# Mutating a minibinder against a protein-tyrosine-phosphatase

The target is a protein-tyrosine-phosphatase from Demospongiae.

Target sequence: MPINNQELLKQVHFTGEADCQEFHPHPLRPSLCTDCNKLFSKHEPGAIPNDEALLQALAHSTKAEKTPDRILTTSSGGGLYLGGFRGVINTQFLREANVTHIVNTAKGLEIFGPKYLTAVQEARDILKINFLELNWEDTETWLIPDSDIRTLCNYIQTGLDMQGQSVFVHCAQGKSRSSTAVVAYVMVAKGLSLKESLGLVQSLHKMAEPNPHFMKRLEEFEKSELLQELRQAIRI

Starting binder: NLDDDSEEGNELLLEDLREKAIEALRKAKDDGDLQALIEMYEELVKIMKKRKSKYAREHIQDIILLVQLFYSRRQ

Here is the predicted structure of the unmutated complex.
């Protein structure tokens, strides 16, 4: 065999040390998992999607929505927006929507590199945007604590209380972590069931698909005293 | 320009390389064109060696690993 063929075969060895049931390619670092930040080769072979699923994820990542979707509109004309990390880089979006608060639900986004990191710094220093960093992992083992749900809901409410101002909630792809946060907030602010809230978010942001573990967490939240407490304090 | 190691130049290069890699991966999957994978691998390595940016090199290495996965699955 040619030496390049031998190198191609030699480099793929699966260790199985990652816990993820499914590898989800990072939008800019596609050999890394968006959920655990580990290489695909650190996963069980069964966690690696088939070729079509990988190709679709790669195509989606390179052509992912660059303008976040508006999920809620306030009476003052501001909005709650949902998307991926590219919304932070989209300065036109940040200015036109009058974004003043950003919730980053995701751990490890610094791997998107200097363009993203510079955009975050400019949003903070020039646009004076306030940031909340939650550092969630999109895995079957990450437990979203009640304190994070309380913090994010109050933070979103604070940003939306300001006349004409908007809040942008994001993760890497706008699929699981940030969608979970927005669904939780919609359950609080609109008084909707989990089913109704997820349906609303999905109708406006087709990518929204909290992972099954996060869906279980939202089911628990729906039955919780925390939801009732937050609903008494937060309405739009 | 491929030799532009500026932040903007590297972002444009990476976008181009990702699109080319997706095309090569698709040819290998749909048409059985393993030569497309070999050629993509060789191009990625050549370009990676010219980049001074750690960011660019790491991203190109990630694409190389995906090409390697597709190739290995067809052996």
């Amino acid at each position: 065999m040619p030496i390049n063929n031998q190198e191609l075969l030699k480099q793929v060895h699966f260790t199985g040390e990652a816990d993820c049931q499914e590898f989800h390619p990072h939008p800019l670092r596609p050999s890394l998992c968006t959920d655990c930040n580990k290489l695909f080769s650190k996963h069980e072979p069964g966690a690696i999607p088939n070729d079509e699923a990988l190709l679709q994820a790669l195509a989606h990542s390179t052509k992912a929505e660059k303008t976040p979707d508006r999920i809620l509109t306030t009476s003052s004309g501001g909005g709650l927006y949902l998307g991926g990390f590219r919304g932070v880089i989209n300065t036109q979006f940040l200015r036109e929507a009058n974004v003043t608060h950003i919730v980053n639900t995701a751990k490890g986004l610094e791997i998107f590199g200097p363009k993203y990191l510079t955009a975050v710094q400019e949003a903070r220093d020039i646009l004076k945007i306030n940031f909340l960093e939650l550092n969630w992992e999109d895995t079957e083992t990450w437990l979203i604590p009640d304190s994070d749900i309380r913090t994010l809901c109050n933070y979103i409410q604070t940003g939306l209380d300001m006349q004409g101002q908007s809040v942008f909630v994001h993760c890497a792809q706008g699929k699981s972590r940030s969608s979970t946060a927005v669904v939780a907030y919609v359950m609080v602010a609109k008084g909707l069931s989990l089913k109704e809230s997820l349906g609303l978010v999905q109708s406006l942001h087709k990518m929204a698909e909290p992972n099954p573990h996060f869906m279980k967490r939202l089911e628990e939240f729906e039955k919780s005293e925390l939801l009732q407490e937050l609903r008494q304090a937060i309405r739009i | 320009n491929l030799d532009d190691d500026s932040e903007e130049g590297n972002e444009l290069l990476l976008e181009d390389l990702r699109e080319k890699a997706i095309e090569a991966l698709r040819k290998a999957k749909d048409d059985g064109d393993l030569q497309a994978l070999i050629e993509m691998y060789e191009e990625l390595v050549k370009i990676m060696k010219k980049r001074k940016s750690k960011y660019a090199r790491e991203h190109i290495q990630d694409i190389i690993l995906l090409v390697q996965l597709f190739y290995s699955r067809r052996q």

All structures and effects on binding described here are computed predictions, not laboratory measurements.

## Helix 3 along the target surface

The L69→S mutant is predicted to bind worse than the starting design, our first incumbent. In binder helix 3, L69 rests against target F40. Serine still reaches that ring, but the binder shifts position. A small polar side chain probably covers the aromatic surface less well than leucine.

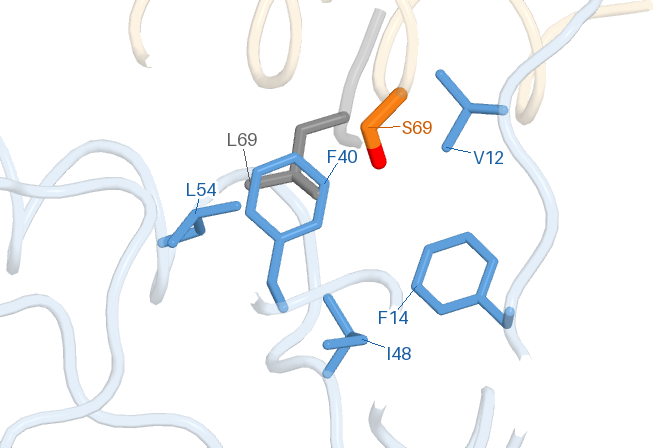
L69→S near target V12, F14, F40, I48 and L54, with the old side chain gray, the new one orange and target residues blue. The close-ups each come from a single predicted structure, whose polar contacts are dashed; the text follows the consensus of the predictions, so the two can differ.

Honestly, the F70→L mutant looks like a step backward in the prediction. Binder F70 lies against target D51, L54 and L55, whereas leucine loses L54. Being hydrophobic seems insufficient here: the patch may need the breadth of a ring.

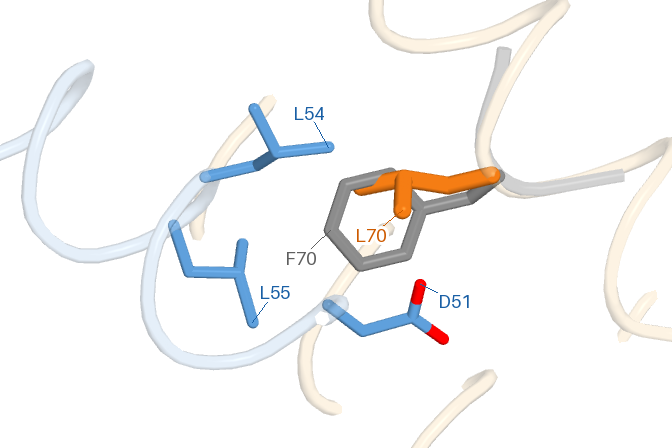
F70→L beside target D51, L54 and L55.

Assessed by computation, H59→M performs like the incumbent, which stays. Histidine touches target L28 and R29 and hydrogen-bonds to the L28 backbone. Methionine keeps only the R29 contact, suggesting that this hydrogen bond is dispensable.

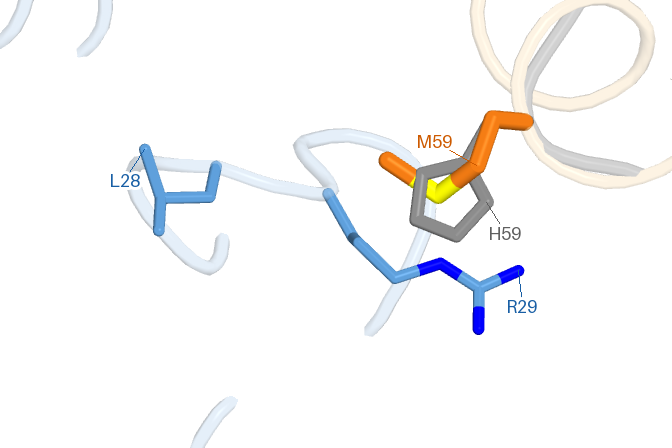
H59→M near target L28 and R29, with the old binder overlaid on the new pose.

In silico, F70→R should sharply lower affinity. Arginine forms a salt bridge with target D51 and still meets L54, but it loses L55 and the binder shifts. The charge pair apparently cannot replace an aromatic ring against these leucines.

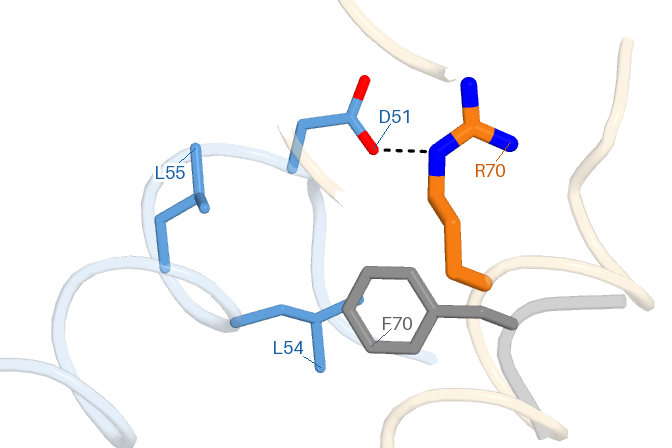
F70→R beside target D51, L54 and L55.

## Around target S31

For L65→N, predicted binding shows a gain over the incumbent. Binder L65, in helix 3, touches target S31 and F40. Asparagine keeps both, reaches L39 and hydrogen-bonds to S31. Nearby, binder D62 gains a hydrogen bond to the target S31 backbone, and the backbone of binder E58 bonds to target R29. An amide plausibly suits this spot, where a polar serine borders hydrophobic residues. The mutant becomes the incumbent.

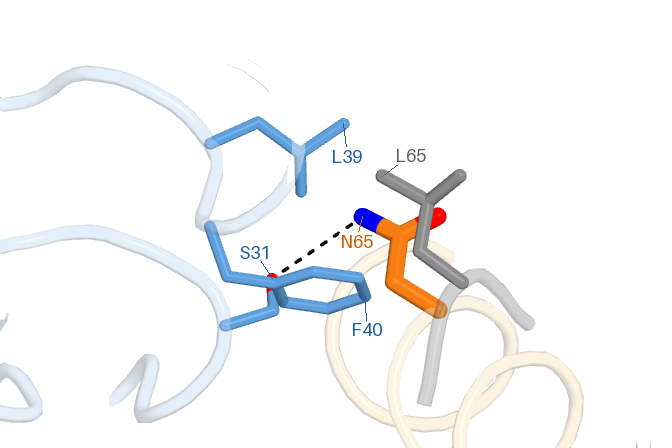
L65→N among target S31, L39 and F40.

The D62→N mutant is expected to bind about as well as the incumbent and is not kept. Like aspartate, asparagine touches target R29 and hydrogen-bonds to the side chain and backbone of S31. Those bonds may matter more than the negative charge.

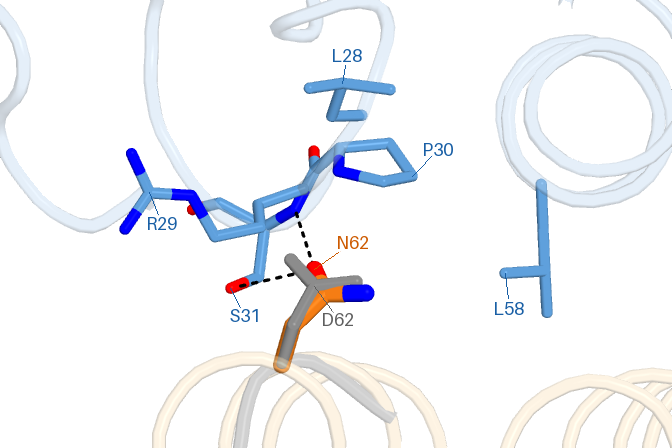
D62→N near target R29, P30 and S31, with the old binder overlaid on the new pose.

## The target's N-terminal segment and the helix around L54

Honestly, Y41→M + R74→S looks like a wash in the model, so the incumbent stays. In binder helix 2, methionine touches target L8 as tyrosine does. At the end of helix 3, serine gives up arginine's salt bridge to target D51 and finds no lasting partner. That bridge seems expendable, although the mutations could offset each other.

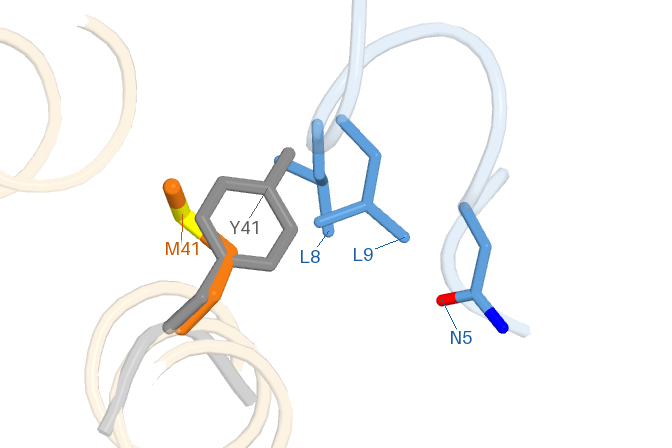
Y41→M near target N5, L8 and L9.

With L66→G, the modelled binder badly underperforms the incumbent. Binder L66, in helix 3, nestles against target P30, S31 and L58. Glycine only grazes target F40, L54 and L58, the binder moves, and its E58 loses the salt bridge to target R29. Removing the side chain probably leaves a hollow, and glycine may also loosen the helix.

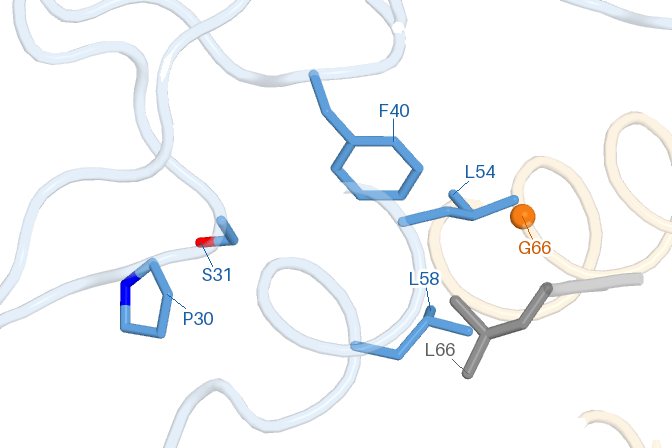
L66→G among target P30, S31, F40, L54 and L58.

In silico, Y41→K + L66→F should leave affinity about unchanged, and the pair is not kept. Binder position 41 trades target L8 for L9. Phenylalanine preserves leucine's contacts and adds target F40 and L54. There appears to be room for a larger hydrophobic group at 66, though the extra contacts bring no net benefit in this pairing.

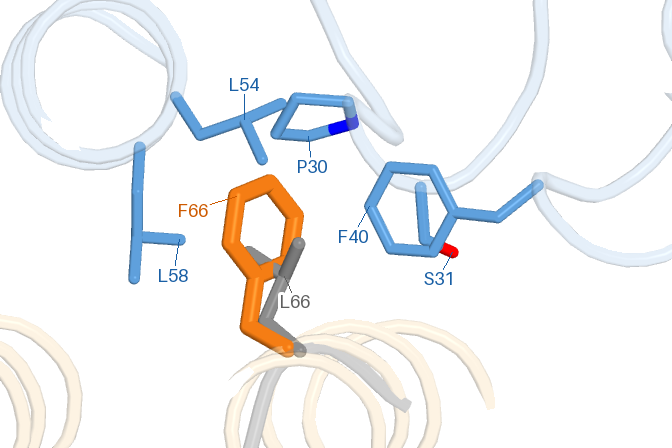
L66→F among target P30, S31, F40, L54 and L58, with the old binder overlaid on the new pose.

For I38→P + S72→F, computed binding is at parity with the incumbent, which stays. In binder helix 2, I38 has no persistent partner, while proline touches target N4 and L8. In helix 3, S72 meets target Q11 and V12 and hydrogen-bonds to the V12 backbone; phenylalanine instead leans on L9, V12 and F14. New nonpolar contacts may balance the lost bond.

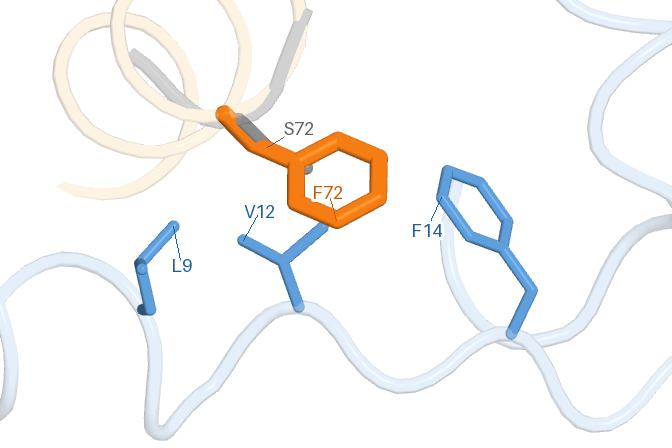
S72→F near target L9, V12 and F14, with the old binder overlaid on the new pose.

The K29→S + E42→L mutant is predicted to bind far worse. In the incumbent, K29 of helix 1 lies against the acidic target residues D51 and E52, and E42 of helix 2 touches target N5. The mutant cannot be placed reliably on the target, so there are no new contacts to interpret. Losing a positive charge beside the acids could hurt, but neither mutation is tested alone.

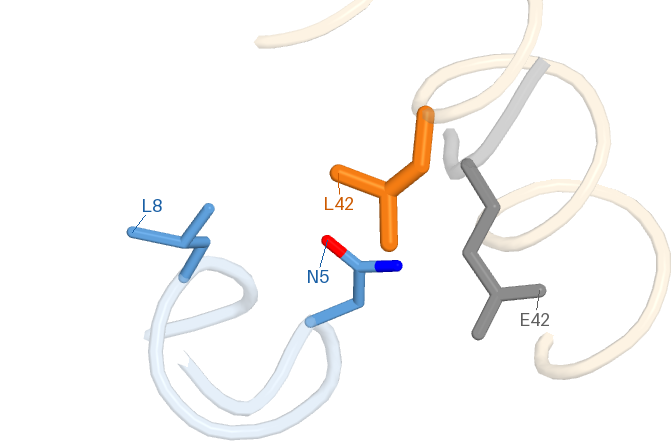
E42→L near target N5 and L8, with the mutant overlaid on the earlier design's pose.

Honestly, F70→R, now tried with N65 in place, again looks like a large predicted step backward. Phenylalanine here touches target D51 and L54; arginine forms a salt bridge with D51 but loses L54. In both backgrounds, nonpolar packing appears to be worth more than the added charge pair.

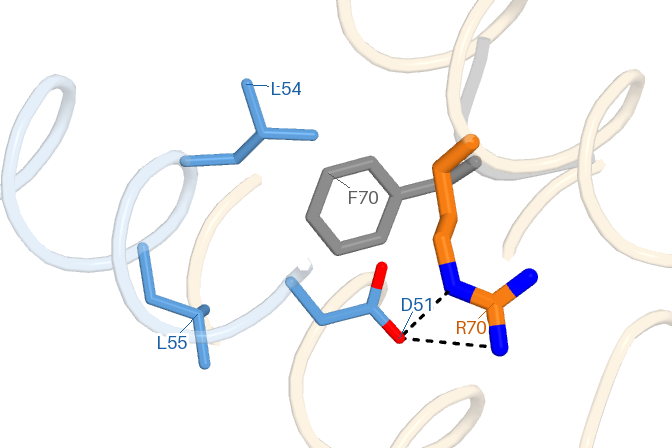
F70→R beside target D51, L54 and L55.

Assessed by computation, E42→Q + Y71→W outperforms the incumbent and replaces it. Glutamine only brushes target N5, which glutamate rests against, and tryptophan in helix 3 sits on target L9 just as tyrosine does. The contacts do not explain the gain. A broader ring or the removal of a charge might help, but neither mutation can be credited alone.

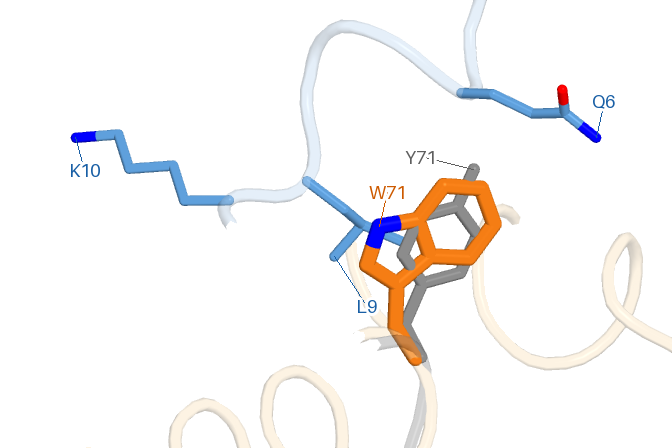
Y71→W near target Q6, L9 and K10, with the old binder overlaid on the new pose.

## The target loops at S31 and V12

In silico, N65→A should greatly lower affinity. Alanine keeps target F40 but loses L39 and S31, including the hydrogen bond. Binder D62 also loses its bond to the target S31 backbone. Since asparagine fares better than both leucine and alanine, its amide likely supports a local hydrogen-bond network.

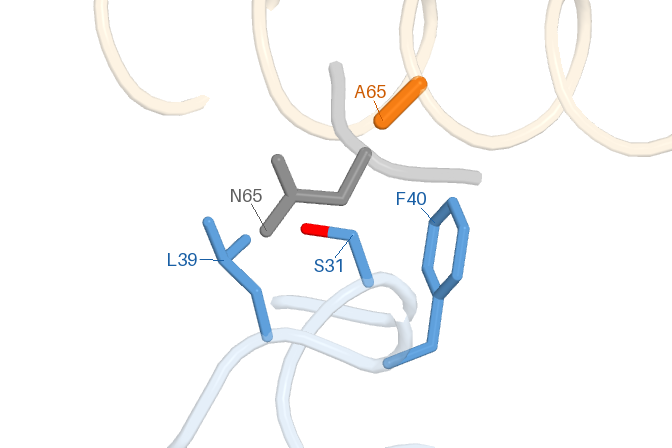
N65→A among target S31, L39 and F40.

For Y41→K + S72→E, predicted binding shows a large loss relative to the incumbent. Tyrosine touches target L8 and L9; lysine keeps L8 and bonds to its backbone, but loses L9. Serine hydrogen-bonds to target Q11 and the V12 backbone, whereas glutamate hardly reaches either. A longer, charged side chain may fit this loop poorly. Y41→K is tolerated earlier, but with a different partner and background, so the blame remains uncertain.

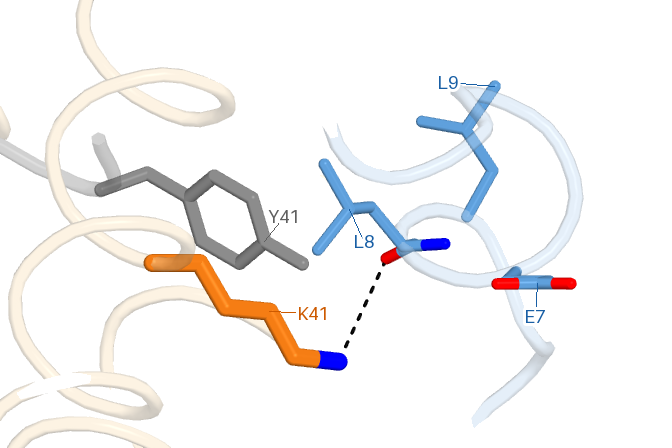
Y41→K near target E7, L8 and L9.

## The whole interface

The best design carries E42→Q + L65→N + Y71→W. It is predicted to bind far better than the start, and its interface is modelled with confidence.

Final binder: NLDDDSEEGNELLLEDLREKAIEALRKAKDDGDLQALIEMYQELVKIMKKRKSKYAREHIQDIINLVQLFWSRRQ

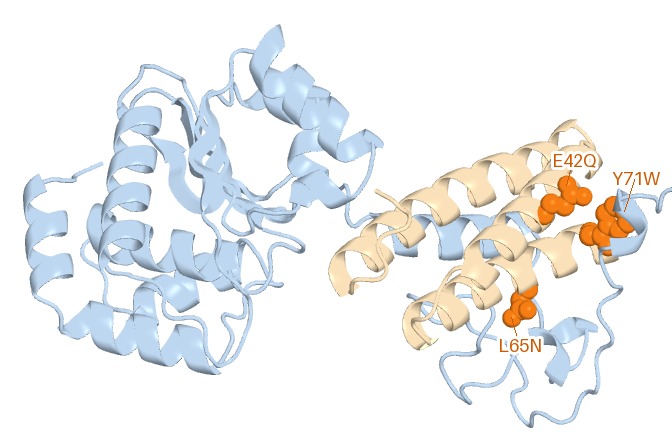
The final complex, with the target pale blue, the binder pale orange and side chains that differ from the start as orange spheres.

The predictions favor an interface carried mainly by binder helix 3. Its nonpolar contacts call for leucine at 69 against target F40, phenylalanine at 70 against target L54 and L55, and a substantial hydrophobic side chain at 66 against target P30 and L58. Around target S31, they favor hydrogen-bonding groups: asparagine at binder position 65, and aspartate or asparagine at 62.

Toward the target's N-terminus, binder Q42 and W71 are favored as a pair, and S72 supplies hydrogen bonds. Binder R26, K29 and R73 complement the acidic target residues D51 and E52, while binder positions 59 and 74 appear more forgiving.

The predictions argue against glycine at binder position 66, alanine at 65, serine at 69, and leucine or arginine at 70, even when a salt bridge is gained. They also disfavor the pairs K29→S + E42→L and Y41→K + S72→E.